# Fitting a minibinder to a Bacillales DUF2507 protein

How can one small protein satisfy a surface that mixes oily aromatic rings, charges of both signs and exposed backbone? That is the problem posed by this site on a DUF2507 domain-containing protein from Bacillales, approached here with a 94-residue helical minibinder. All structures and outcomes below are computed predictions, and none is a laboratory measurement.

The target sequence: MSTVKLSQWEMMLLETARANGFVDEEIIHKLRTDNRQAFADVEGGRYDFSDLFELAQQDPFTLETAIREGYQIKFTTINGVKFLLNKRFGLTAETDYQVQETALDQIRLTDDALAAVHSTLSPNWRIIELEKQPVQKETIVRIELAQ

The starting binder: MSDEELLRALRIVGEEVLEEGRGPRRLSPGAVLRRIERGEAPEEVREAYRRLREEVRRDPVEADRRTHILTRRYFSAEESEAIDLVLARLYRDL

Predicted starting complex, target first:
Amino acid sequence: MSTVKLSQWEMMLLETARANGFVDEEIIHKLRTDNRQAFADVEGGRYDFSDLFELAQQDPFTLETAIREGYQIKFTTINGVKFLLNKRFGLTAETDYQVQETALDQIRLTDDALAAVHSTLSPNWRIIELEKQPVQKETIVRIELAQ
Amino acid sequence: MSDEELLRALRIVGEEVLEEGRGPRRLSPGAVLRRIERGEAPEEVREAYRRLREEVRRDPVEADRRTHILTRRYFSAEESEAIDLVLARLYRDL
Repeated sequence: MSTVKLSQWEMMLLETARANGFVDEEIIHKLRTDNRQAFADVEGGRYDFSDLFELAQQDPFTLETAIREGYQIKFTTINGVKFLLNKRFGLTAETDYQVQETALDQIRLTDDALAAVHSTLSPNWRIIELEKQPVQKETIVRIELAQ
Repeated sequence: MSDEELLRALRIVGEEVLEEGRGPRRLSPGAVLRRIERGEAPEEVREAYRRLREEVRRDPVEADRRTHILTRRYFSAEESEAIDLVLARLYRDL
């Protein structure tokens, strides 16, 4: 089965809900029941979750598959990469890794997190393994434009 | 679009997002951007947003690179967060 795709905006909404304590089946339930108030107070109402509910109405299979099995982002900007790293792995730019003009550098990822990043980022990014740390089961990477 | 024009457009739309978030309605960035798309914003803001969308559609990789450089160079952390959400919205259909 091929990996389903989400827009960067849909990724941002989904990962924000996850980062704020909603488990995947709870998210699916709120979307199925069109409970548009379920996420209204997440991060003080900073995000409008309407587009996630719109996707759930138009293509519930894609959204639920993305939640249960994973997804790839259709097109990821550098800030989309930073957002993903922060919401899924708790990494903060300029604290946990370096931000450059066309790359994010010296990112420490567990092997599981690295595999997730590989499958999730759009193809305009490549991941360069700088150093493997097999005892810690971590890899130091650079994420840069594939061009 | 020149870097000066791009910077001005980013500032105009970013400031709209921040101002509406601080206003009596406390609109989320997504809500503000939806209102802009519906024509429910000042003409200057709507024109800036339209130009940004055109730039993103013309060359999404280059637009990302240029906006990233300009944002790092010229905007505060708070402004940058608003601009990041504007850009995420503009890239939504790509």

## The aromatic patches and the Ile78 backbone

Is the L85F variant predicted to bind more tightly than the starting design? Yes, it is. In the binder's helix 5, Leu85 rests against the target's Trp9 and Tyr47. Phenylalanine keeps both and also reaches Met12 and Arg46, so its broad ring probably fills this largely hydrophobic patch more completely. This design becomes the running best.

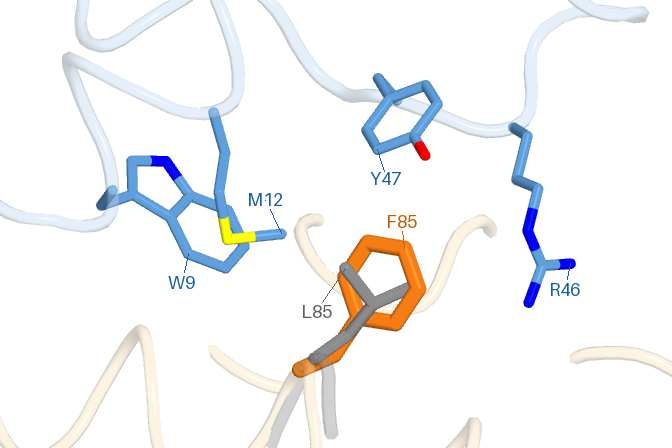
L85F beside the target's Trp9, Met12, Arg46 and Tyr47, with the old side chain in gray, the new in orange and target residues in blue. Each close-up shows one of several predicted models, with close polar atoms joined by dashes; the description keeps to bonds found in a majority of the models.

Does D64E make a better or a worse binder? A far worse one, in the prediction. Asp64, in helix 4, lies against the target's Thr77 and hydrogen bonds to the backbone of Ile78. Glutamate yields no reliable bound arrangement, leaving no new contacts to interpret. Since the charge is unchanged, side-chain length may be what matters.

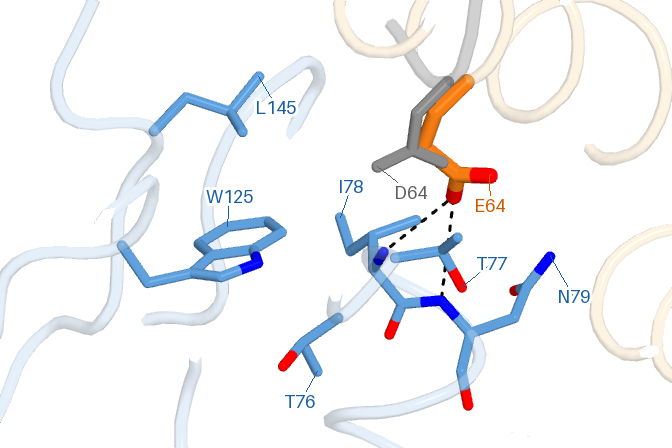
D64E with the target's Thr77, Ile78 and Asn79.

How is predicted binding affected by G30A+A88F? Hardly at all, so neither edit is kept. Position 30, in helix 2, only brushes the target either way. In helix 5, Ala88 touches the target's Trp9 and Met12, and phenylalanine adds Gln8, Asn79, Gly80 and Phe83. However, the binder's Phe85 loses Trp9, and other contacts slip too, perhaps cancelling the gain.

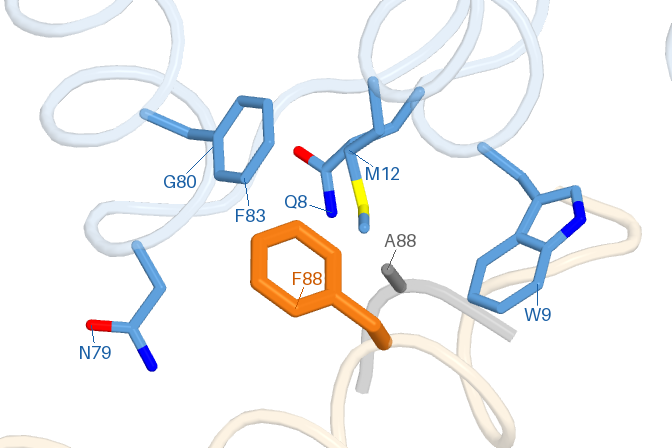
A88F among the target's Gln8, Trp9, Met12 and Phe83.

Is P29G+D64L expected to bind more tightly than the running best? No, far more weakly. Pro29 in helix 2 grazes the target's Arg46, while glycine makes no lasting contact. Leu64 touches the target's Phe75 and Thr77 but cannot hydrogen bond to Ile78. The binder's His68 takes over that bond and gives up its own to Gln100. Losing aspartate is a plausible cause, though the flexible glycine may contribute.

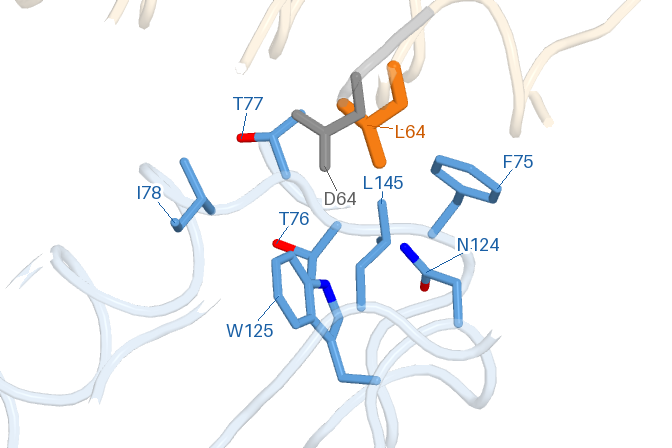
D64L near the target's Phe75, Thr77 and Ile78.

## Along helices 4 and 5

Would R72Y leave the binder better or worse? Worse, by prediction. Arg72 in helix 4 lies along the target's Val99 and hydrogen bonds to its backbone, whereas tyrosine makes only glancing contact there. A rigid ring seems a poor substitute for a long, flexible hydrogen-bond donor.

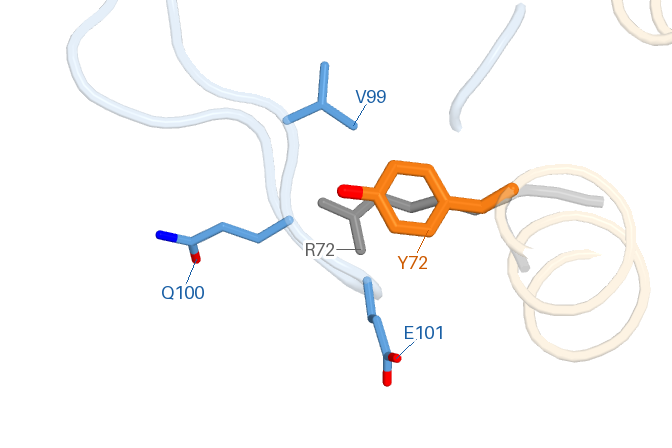
R72Y beside the target's Val99, Gln100 and Glu101.

What does I69K+D84S do to modelled binding? It improves it. Lys69 in helix 4 touches the target's Glu101 just as isoleucine does, and Ser84 in helix 5 stays against Asn79 without aspartate's hydrogen bond. These contacts do not explain the gain. A more positive binder may suit the target's nearby acids, but neither edit can be credited alone. Both join the running best.

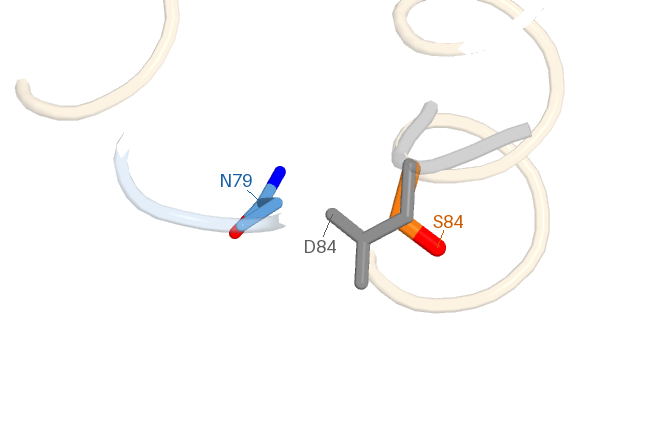
D84S next to the target's Asn79.

Does E81A tighten predicted binding? No, it weakens it greatly. Glu81 in helix 5 leans against the target's Arg46 and forms a salt bridge with it. Alanine is uncharged and scarcely reaches the arginine, so the lost charge pair is the likely cost.

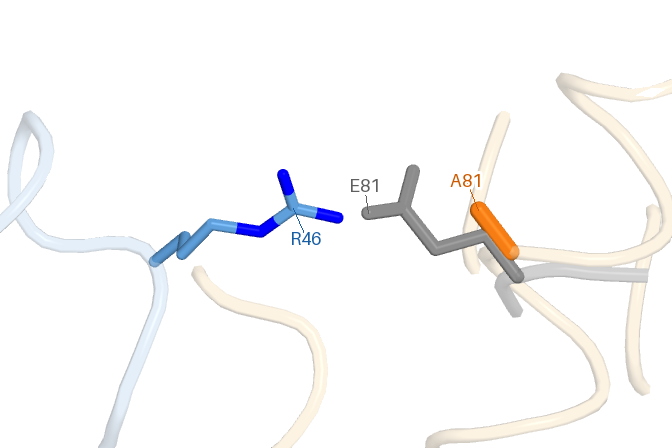
E81A facing the target's Arg46.

Is the binder better or worse with V61L? It is predicted to be much worse. Val61 in helix 4 sits against the target's Phe75, and leucine keeps that contact while extending to Asn124. Nothing in these contacts accounts for so large a drop, although the longer side chain may crowd a close fit.

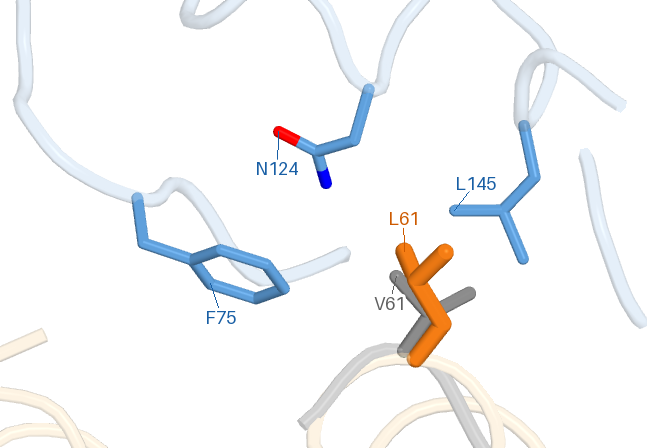
V61L with the target's Phe75, Asn124 and Leu145.

## Around the target's Trp9 and Val99

How does A88R affect expected binding? Very negatively. Alanine at this helix 5 position touches both Trp9 and Met12 of the target, but arginine retains only Met12. The binder's Ser28 and Leu33 also lose their target contacts. A bulky charged group is probably hard to accommodate in these largely nonpolar surroundings.

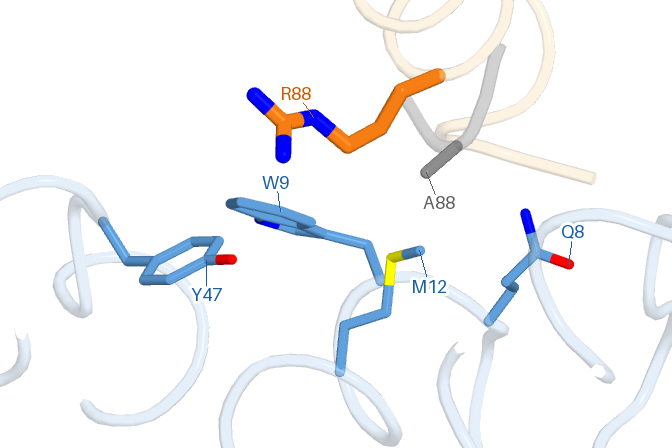
A88R near the target's Gln8, Trp9, Met12 and Tyr47.

Should R72S bind more tightly than the running best? No, the computed binding is far weaker. Arginine's contact with the target's Val99 and its backbone hydrogen bond both vanish, and serine finds no consistent partner. Like tyrosine, it has a hydroxyl, yet neither reproduces the bond, which suggests that this position needs both reach and suitable geometry.

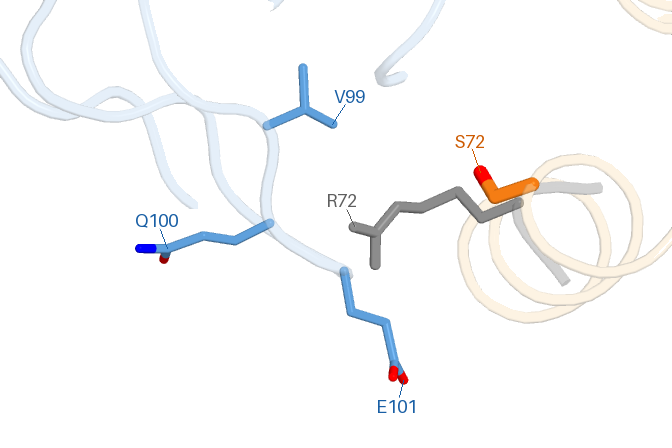
R72S opposite the target's Val99, Gln100 and Glu101.

Does A88V give a better binder or a worse one? The prediction is a worse one. Valine touches the same target residues as alanine, Trp9 and Met12, while the binder's Ser28 and Leu33 again lose contact. Valine branches right beside the backbone, which helices tend to disfavor, and may add bulk where there is little room.

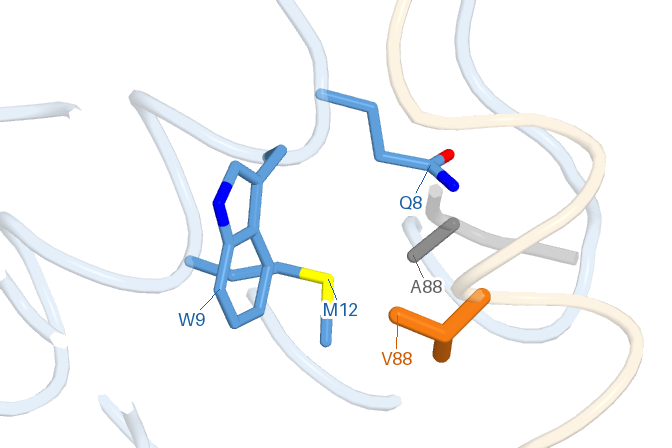
A88V beside the target's Gln8, Trp9 and Met12.

And how does modelled binding respond to A88M? Positively, and the edit enters the running best. Methionine keeps the target's Trp9 and Met12, reaches Gln8, Asn79, Gly80 and Phe83, and gains a backbone hydrogen bond with Gln8. The binder's Phe85 adds Arg46 and Phe83, though Leu33 and Ser84 lose contacts.

Phe88 reaches the same residues without a net gain in its paired design, so reach alone may not suffice. Methionine is uncharged, unbranched and flexible, which plausibly lets it fill the pocket while leaving Phe85 against Trp9.

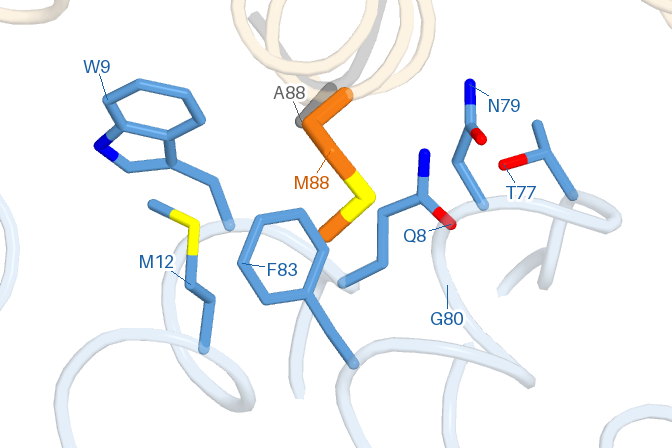
A88M among the target's Gln8, Trp9, Met12, Asn79, Gly80 and Phe83.

## The Arg46 loop and neighboring acids

Is A31L predicted to bind more tightly than the running best? No, binding is essentially unchanged, and the edit is left behind. Alanine and leucine at this helix 2 position both merely skim the target's Asp48. The binder's Arg34 gains a salt bridge to that residue without evident benefit. Extra hydrophobic bulk seems to find nothing to bury at this polar rim.

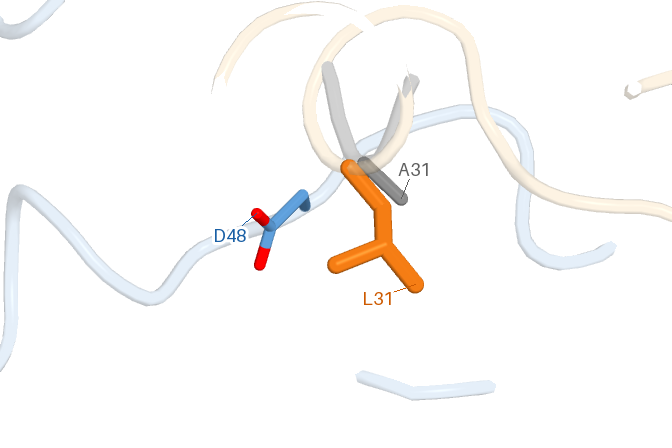
A31L near the target's Asp48.

Does E81D turn this into a better or a worse binder? Neither: it stays comparable in the prediction, and the running best keeps glutamate. The shorter aspartate preserves the salt bridge to the target's Arg46. Set beside the alanine result, this suggests that charge matters more than length here, perhaps because the arginine can flex to meet its partner.

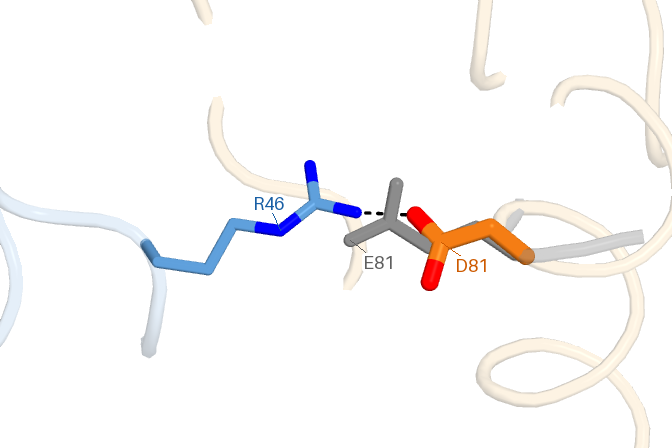
E81D facing the target's Arg46.

How is computed binding affected by R34N? Negatively. Arg34 in helix 2 touches the target's Ser50 and forms salt bridges with Asp51 and Glu54. Asparagine trades these for a hydrogen bond to Asp48, and the binder's Arg89 also loses its bridge to Asp51. A short, neutral amide apparently cannot replace a long cation over this acidic stretch.

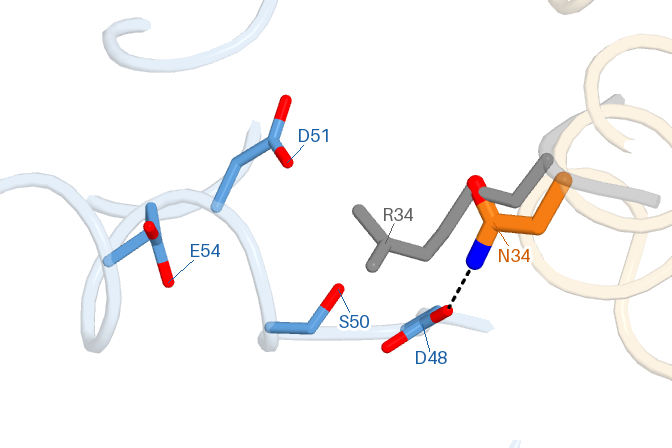
R34N with the target's Asp48, Ser50, Asp51 and Glu54.

Is F85D+L94I expected to bind more tightly than the running best? No, much more weakly. Asp85 forms a salt bridge with the target's Arg46 but gives up phenylalanine's contacts with Trp9, Met12, Tyr47 and Phe83. At the binder's C-terminus, Ile94 touches the target's Phe75 just as leucine does. The lost aromatic packing is the likelier cause, although the pairing leaves this unproven.

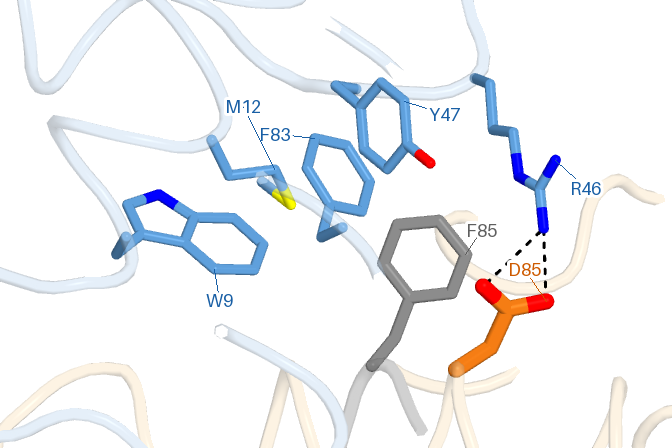
F85D among the target's Trp9, Met12, Arg46, Tyr47 and Phe83.

## What the target wants

The best design overall carries I69K+D84S+L85F+A88M. It is predicted to bind far better than the starting design, with a confidently modelled interface.

Its sequence: MSDEELLRALRIVGEEVLEEGRGPRRLSPGAVLRRIERGEAPEEVREAYRRLREEVRRDPVEADRRTHKLTRRYFSAEESEAISFVLMRLYRDL

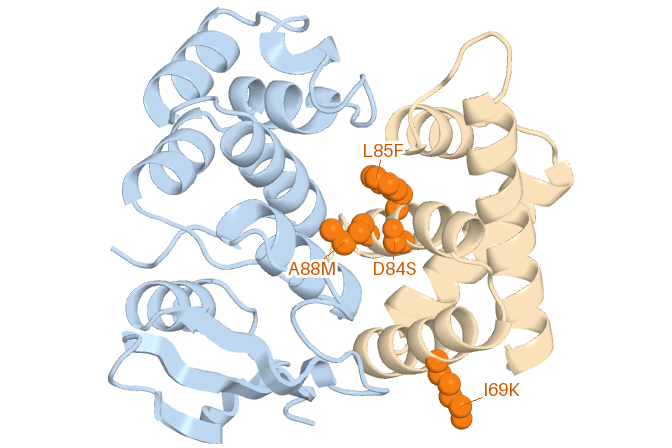
The final complex, with the target in pale blue, the binder in pale orange and the side chains that differ from the start as orange spheres.

The predictions favor a well-fitted hydrophobic center on the binder's helix 5: an aromatic ring at 85 and a flexible, nonpolar methionine at 88, together covering the target's Trp9, Met12 and Phe83. Another patch, around the target's Phe75, is met by the binder's Pro60, Val61, Tyr91 and Leu94.

Around these patches, they favor specific polar partners on the binder: aspartate at 64 for the Ile78 backbone, arginine at 72 for the Val99 backbone, either acid at 81 for Arg46, and arginine at 34 for Asp51 and Glu54. Lys69 and Ser84 are supported only as a pair.

They argue against lengthening the side chains at 61 or 64, placing valine or arginine at 88, removing the charge at 34 or 81, replacing Arg72 with tyrosine or serine, and probably putting an acid at 85. In these models, touching more of the target is no guarantee of tighter binding, and an edit is best judged by what it displaces as well as what it adds.